# Minibinder swaps against a Rhizophagus irregularis Crinkler domain protein

The target, a Crinkler effector N-terminal domain-containing protein from Rhizophagus irregularis: MPPKKAPIYCLVNGDPENSVFGIKYDKNTTVDELKEIIYTKKKNAFADIDYPDLTLYKVNINLNTDNPQRTALTTPNATIVGDFGGQVLRPMDNIEEKFPTPANGHIHVIVDVPAVPATIGK

The starting 65-residue minibinder: DELEEIILRRTIRQFREAVENYKDAKEYGMPEYIIELQKKFVIELKELVIELKKRRKERRLKENN

The binder's first helix ran from target Asn44 and Lys41 past Phe21 and Lys24 to Tyr9 and Pro7. Its connecting loop met target Leu63, Asn64 and Gly105, and its second helix lay against target Glu17, Asn18, Val20 and Arg70.

All structures and outcomes here came from computation, with no affinity measured. Each mutant was built from and compared with the incumbent, the best design up to that point.

## 1. Positions 13 and 29

Histidine in place of Arg13, with leucine in place of Gly29, left the prediction about level. His13 lost the hydrogen bond to target Asn44, while Leu29, in the loop, only grazed target Asn104 and Gly105. That bond appeared dispensable, and the starting design stayed.

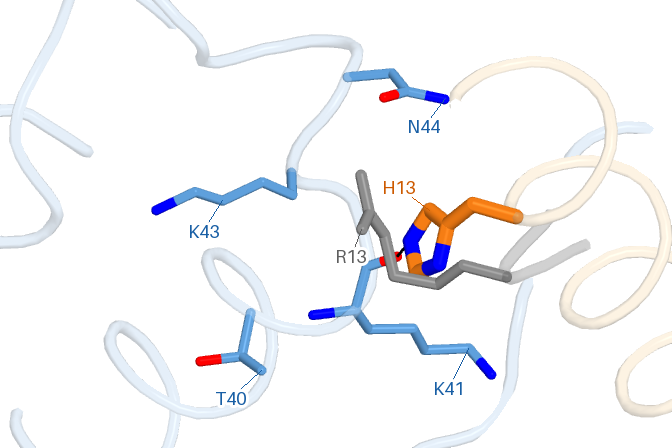
His13 replacing Arg13 near target Lys41 and Asn44, with old side chains gray, new ones orange and target residues blue. These views use one predicted model apiece and draw its polar contacts as dashes; a bond that most other predictions lack is treated as absent in the text.

## 2. Positions 25, 28 and 34

Lysine in place of Ala25, aspartate in place of Tyr28 and leucine in place of Ile34 gave a large predicted loss. No reliable pose emerged. Tyr28 had rested on target Ala6 and Pro7, a nonpolar patch probably ill suited to a small carboxylate, though the other swaps may also have contributed.

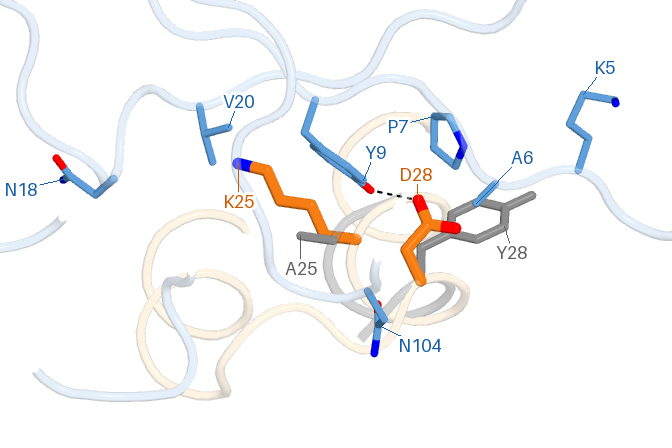
Asp28 and Lys25 replacing tyrosine and alanine near target Ala6, Pro7 and Tyr9.

## 3. Positions 14 and 33

With aspartate in place of Gln14 and isoleucine in place of Tyr33, the mutant outperformed in silico and became the incumbent. Gln14 had only brushed target Asn44, whereas Asp14 packed against it and hydrogen-bonded to it. Binder Arg10 added bonds there too. Ile33 gave up tyrosine's bonds to target Glu17 and Arg70, so the gain plausibly came from the first helix.

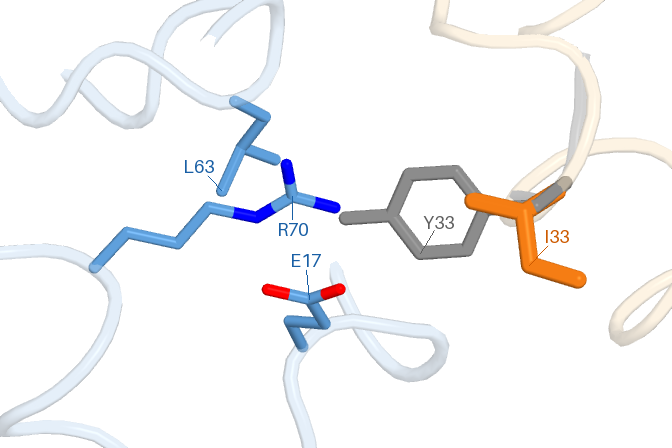
Ile33 replacing Tyr33 beside target Glu17 and Arg70.

## 4. Positions 19, 33 and 39

Isoleucine in place of Val19, histidine in place of Ile33 and arginine in place of Lys39 were together computed to be unfavorable. His33 bonded to target Glu17, and positions 19 and 39 remained off the interface. Binder Arg13 lost a bond to the backbone of target Thr40, but the contacts offered no clear cause.

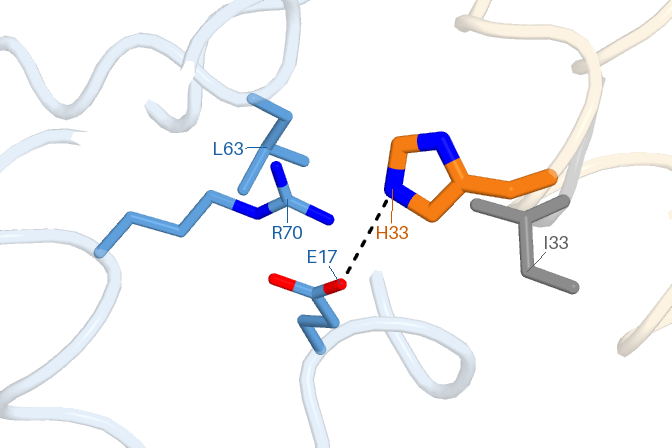
His33 replacing Ile33 beside target Glu17 and Arg70.

## 5. Positions 10, 13 and 33

Aspartate in place of Arg10, phenylalanine in place of Arg13 and histidine in place of Ile33 produced a predicted gain, and all were carried forward. Phe13 traded the target Thr40 bond for packing on target Lys41 and Lys43, whose long aliphatic stems can suit an aromatic ring. His33 bonded to both target Glu17 and Arg70. Asp10 still held target Asn44 through its own backbone. The swaps' separate shares were unknown.

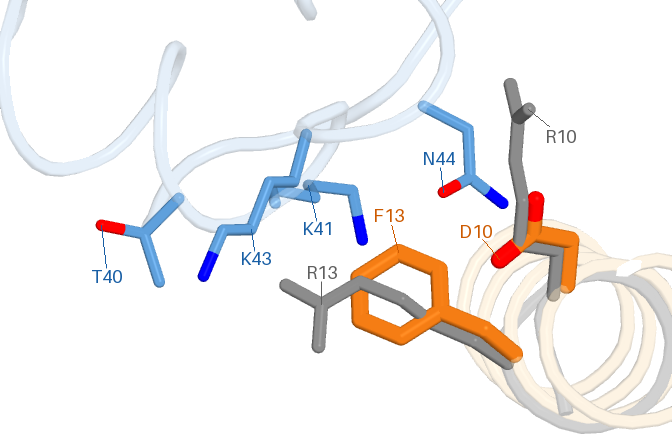
Phe13 and Asp10 replacing arginines near target Lys41, Lys43 and Asn44.

## 6. Positions 24 and 28

Tyrosine in place of Asp24, with glutamine in place of Tyr28, underperformed badly in silico. The complex could not be modelled with confidence. The pair removed both a salt bridge to target Lys24 and the ring covering target Ala6 and Pro7, and either might have mattered.

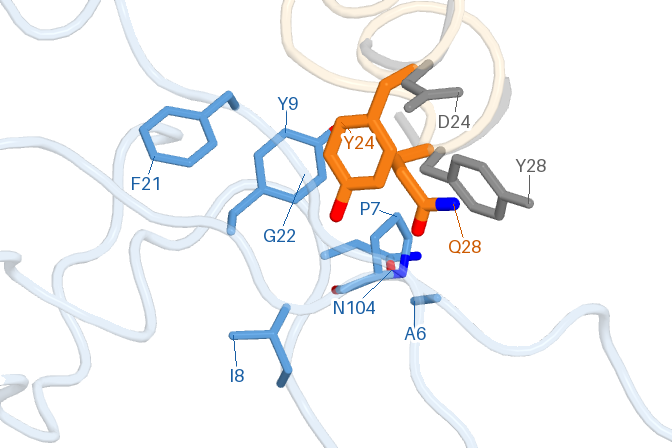
Tyr24 and Gln28 replacing aspartate and tyrosine, laid onto the earlier pose near target Pro7 and Tyr9.

## 7. Positions 13 and 21

Tryptophan in place of Phe13 and isoleucine in place of Asn21 were predicted to be harmful. The larger ring found no lasting contact, and Ile21 could not keep asparagine's hydrogen bond to target Lys41. Binder Asp10 and Asp14 also let go of target Asn44, suggesting that this end of the helix had shifted.

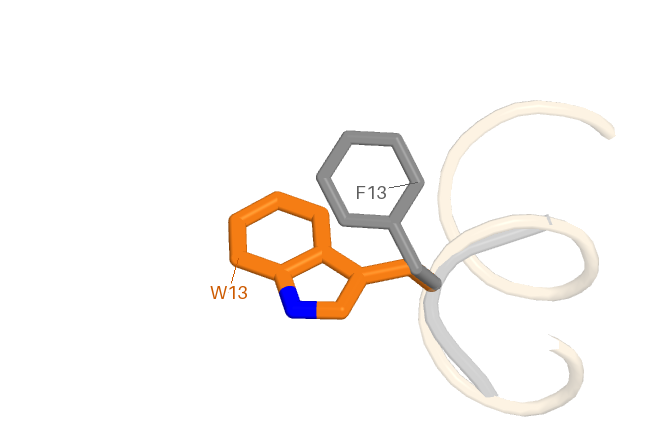
Trp13 replacing Phe13, with the old binder laid onto the new pose and no target residue near enough to draw.

## 8. Positions 14, 17 and 27

A large predicted loss followed from alanine in place of Asp14, glutamine in place of Glu17 and aspartate in place of Glu27. The bond to target Asn44 disappeared, as did salt bridges to target Lys42 and Lys4. Neutral Gln17 could not form an ion pair, and Asp27 was presumably too short to reach.

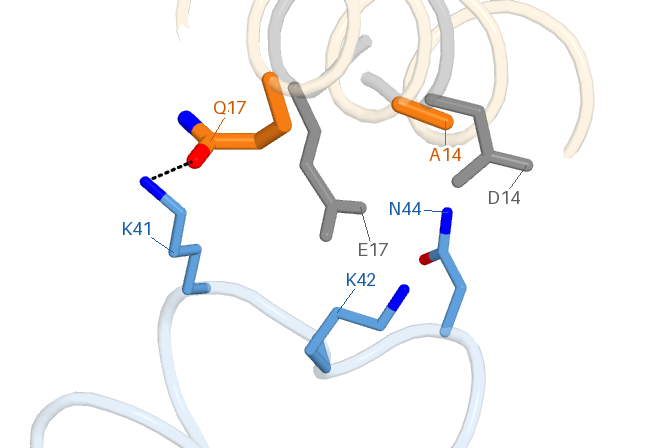
Gln17 and Ala14 replacing glutamate and aspartate near target Lys41, Lys42 and Asn44.

## 9. Positions 10, 27 and 30

The mutant with tyrosine in place of Asp10, glutamine in place of Glu27 and phenylalanine in place of Met30 underperformed in silico. Tyr10 kept the contacts with target Asn44, and Phe30 extended the loop's packing to target Val20 and Leu63. Gln27, however, lost the salt bridge to target Lys4, and binder Glu17 switched from target Lys42 to Lys41. Extra packing apparently did not repay the disturbed polar contacts.

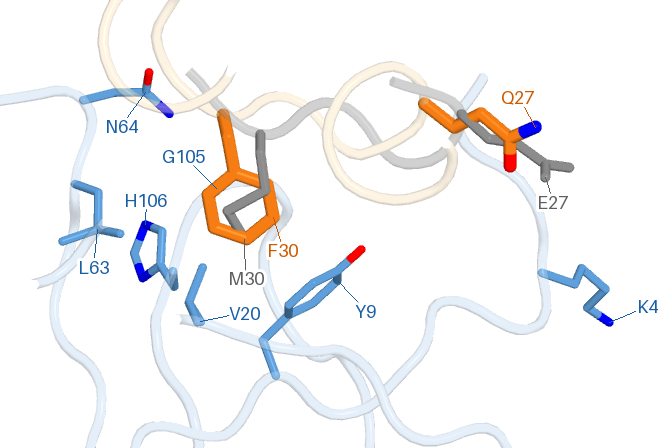
Phe30 and Gln27 replacing methionine and glutamate near target Lys4, Tyr9 and Leu63.

## 10. Positions 21 and 38

Aspartate in place of Asn21 and serine in place of Gln38 were predicted to be harmless, without displacing the incumbent. Asp21 formed a salt bridge with target Lys41, while the short Ser38 lost the backbone of target Asn18 and Val20. Binder Asp10 and Phe13 also shed contacts, so gains and losses may have cancelled.

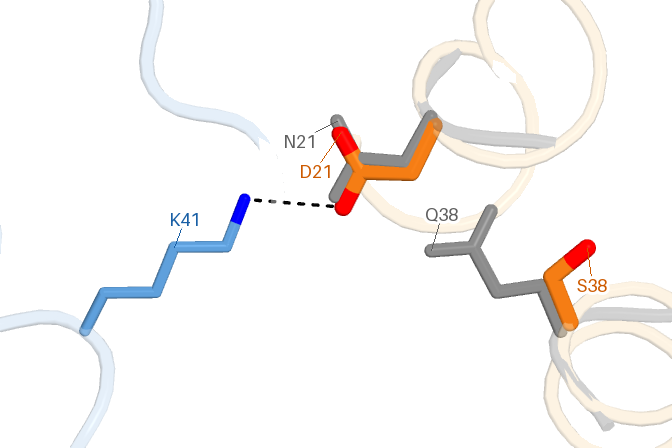
Asp21 and Ser38 replacing asparagine and glutamine, with target Lys41 drawn and the old binder laid onto the new pose.

## 11. Positions 14 and 34

Alanine in place of Asp14, with leucine in place of Ile34, was computed to be highly unfavorable. No dependable pose was found. Alanine could not supply aspartate's bond to target Asn44, and leucine's different branching may have fitted poorly against target Glu17 and Asn18. Each swap had appeared in an earlier large loss, but neither was tested alone.

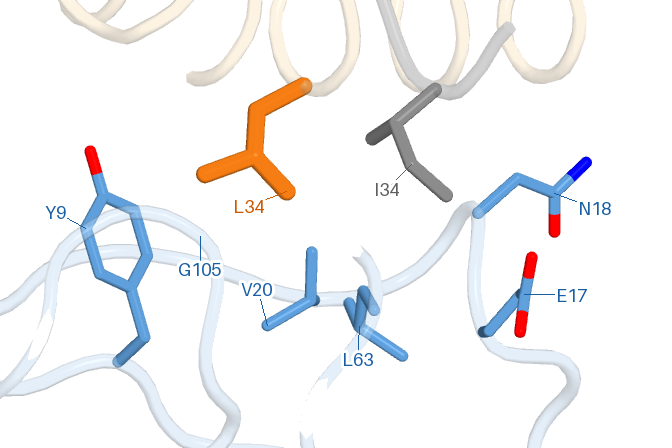
Leu34 replacing Ile34 near target Glu17, Asn18 and Leu63.

## 12. Positions 10 and 14

Isoleucine in place of Asp10 and asparagine in place of Asp14 brought a predicted loss. Asn14 kept the hydrogen bond to target Asn44, but Ile10 only packed there, and binder Glu17 lost target Lys42. Removing negative charge beside this lysine-rich stretch may have contributed.

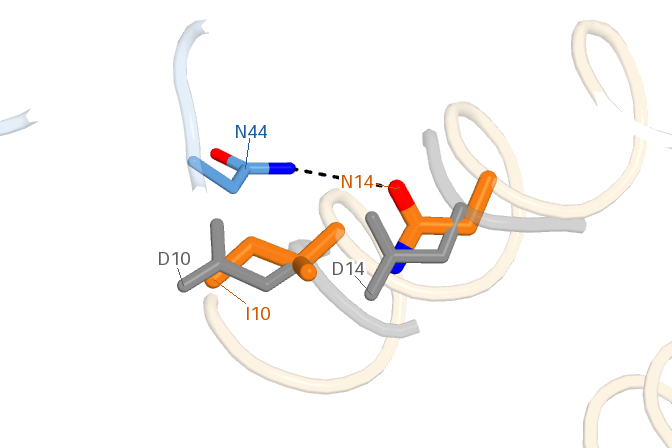
Ile10 and Asn14 replacing aspartates beside target Asn44.

## 13. Positions 21 and 24

With methionine in place of Asn21 and histidine in place of Asp24, the mutant underperformed by a wide margin in silico. Met21 lost the bond to target Lys41. His24 packed on target Pro7 and Lys24 but dropped the salt bridge and the bond to target Tyr9. Binder Asp10 left target Asn44, hinting at a displaced helix.

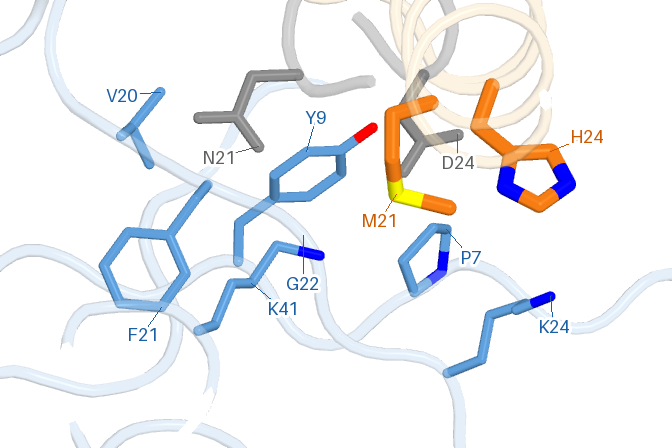
His24 and Met21 replacing aspartate and asparagine near target Pro7, Lys24 and Lys41.

## 14. Positions 14 and 31

Asparagine in place of Asp14 and leucine in place of Pro31 were predicted to be very harmful. The pose became uncertain. Pro31 had sat against target Leu63 and Asn64, and its rigid ring probably helped shape the loop. Mutant 12 had retained a pose with Asn14, which cast some suspicion on Leu31.

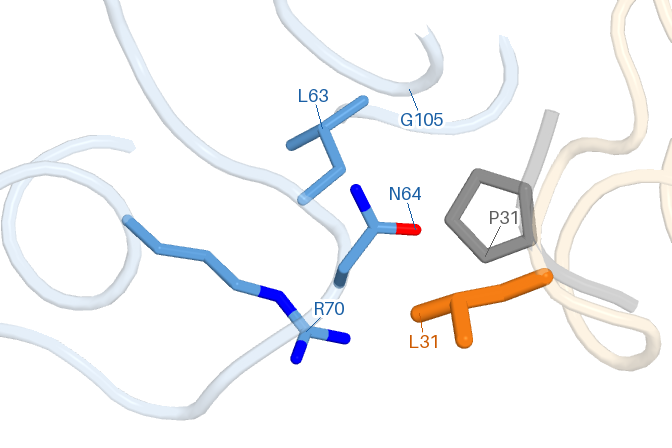
Leu31 replacing Pro31, laid onto the earlier pose near target Leu63 and Asn64.

## 15. Positions 10 and 37

Arginine in place of Asp10, with glycine in place of Leu37, was computed to be favorable and made a new incumbent. The long arginine regained a hydrogen bond to the backbone of target Asn44, and binder Asp14 packed there again. Gly37 surrendered most of leucine's contact with target Asn18, while binder His33 now packed on target Arg70. Neither swap could be credited separately.

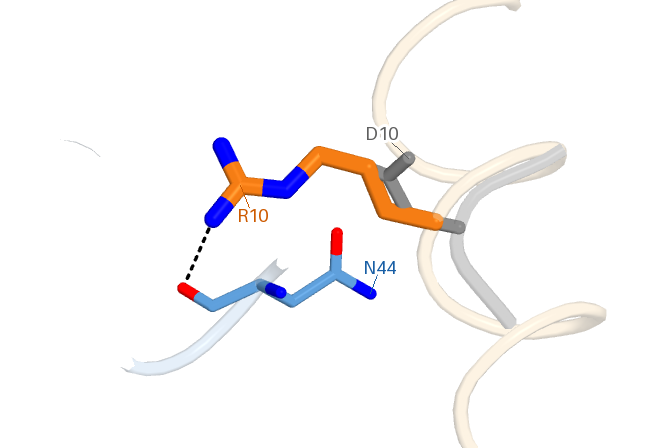
Arg10 replacing Asp10 beside target Asn44.

## 16. Positions 17, 24 and 38

Aspartate in place of Glu17, histidine in place of Asp24 and aspartate in place of Gln38 led to a steep predicted loss. The shorter Asp17 paired with target Lys41 instead of Lys42, His24 lacked the salt bridge to target Lys24, and Asp38 made no stable contact. Binder Arg10 lost target Asn44 entirely, as position 10 had in the other His24 mutant.

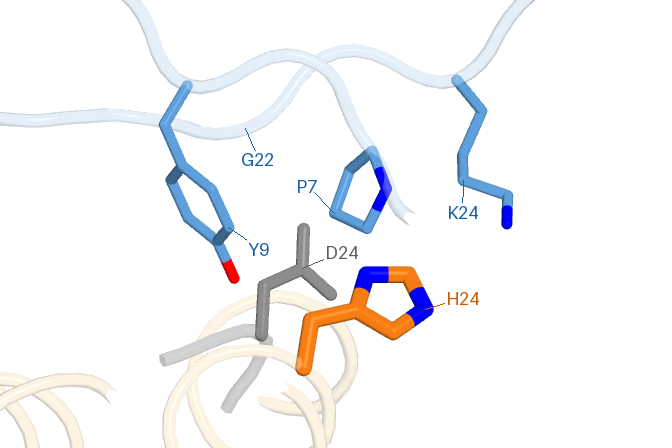
His24 replacing Asp24 near target Pro7, Tyr9 and Lys24.

## 17. Positions 10 and 24

Aspartate in place of Arg10 and methionine in place of Asp24 were computed to be roughly neutral, so the incumbent stood. Asp10 held target Asn44 with less hydrogen bonding. Met24 kept the main-chain bond to target Tyr9 and packed on target Pro7, Gly22 and Lys24. Its flexible chain seemingly made up for the missing salt bridge.

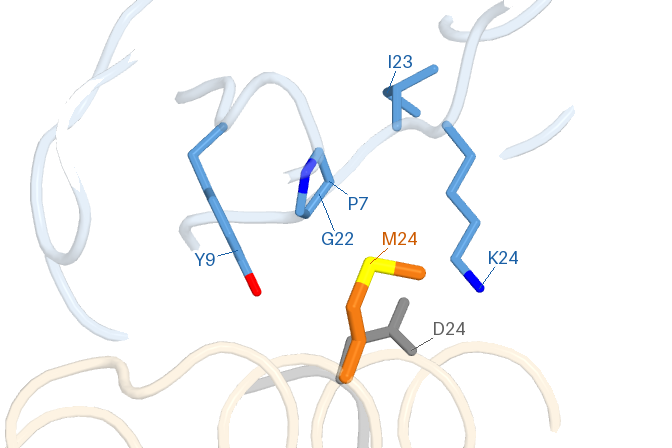
Met24 replacing Asp24 near target Pro7, Gly22 and Lys24.

## 18. Positions 13, 24 and 25

Methionine in place of Phe13, serine in place of Asp24 and aspartate in place of Ala25 underperformed heavily in silico. Ser24 and Asp25 both bonded to target Tyr9, but the target Lys24 salt bridge vanished. Met13 did not reproduce the packing on target Lys41 and Lys43, and binder Arg10 came off target Asn44. The new bonds apparently could not offset these losses.

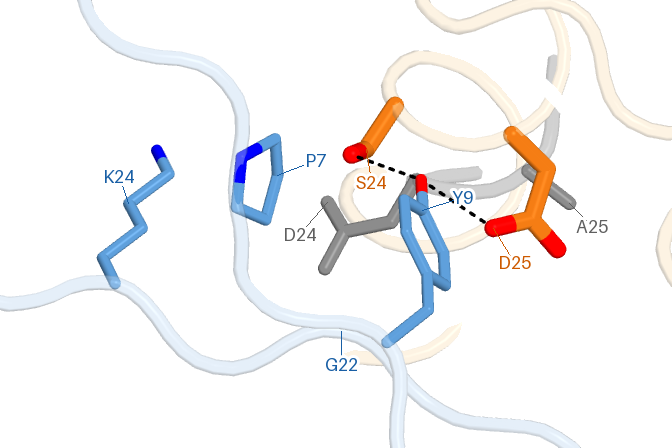
Ser24 and Asp25 replacing aspartate and alanine near target Tyr9 and Lys24.

## What the predictions favored

Mutant 15 was the best overall, with a confidently modelled interface and a large predicted gain over the start. It differed from the start by Phe13, Asp14, His33 and Gly37.

Its sequence: DELEEIILRRTIFDFREAVENYKDAKEYGMPEHIIEGQKKFVIELKELVIELKKRRKERRLKENN

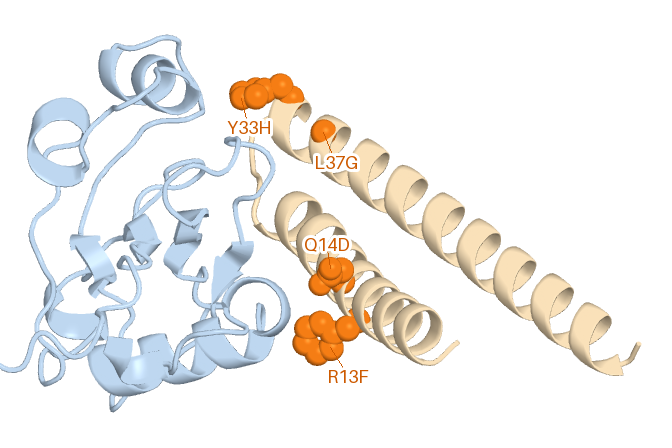
The final complex, with the target pale blue, the binder pale orange and side chains that differ from the start as orange spheres.

Swaps were always combined, so these preferences were inferred. The predictions favored a first helix anchored on target Asn44 by Arg10 and Asp14, with Phe13 against target Lys41 and Lys43. They favored acidic side chains facing the target's lysines: binder Glu17 for Lys42, Glu20 for Lys41, Asp24 for Lys24 and Glu27 for Lys4. Position 21 suited asparagine or aspartate, able to bond to target Lys41, and position 24 also tolerated methionine.

Further along, the favored design kept the Tyr28 ring on target Ala6 and Pro7, Met30 on target Tyr9, Pro31 on target Leu63 and Asn64, and Ile34 on target Asn18. Polar His33 bridged target Glu17 and Arg70. The contacts of Leu37 and Gln38 seemed less essential.

The predictions disfavored mutants that replaced Asp14, Tyr28, Pro31 or Ile34, shortened or neutralized Glu17 or Glu27, or exchanged Phe13 for tryptophan or methionine. The same went for nonpolar residues at 21 and for histidine, tyrosine or serine at 24.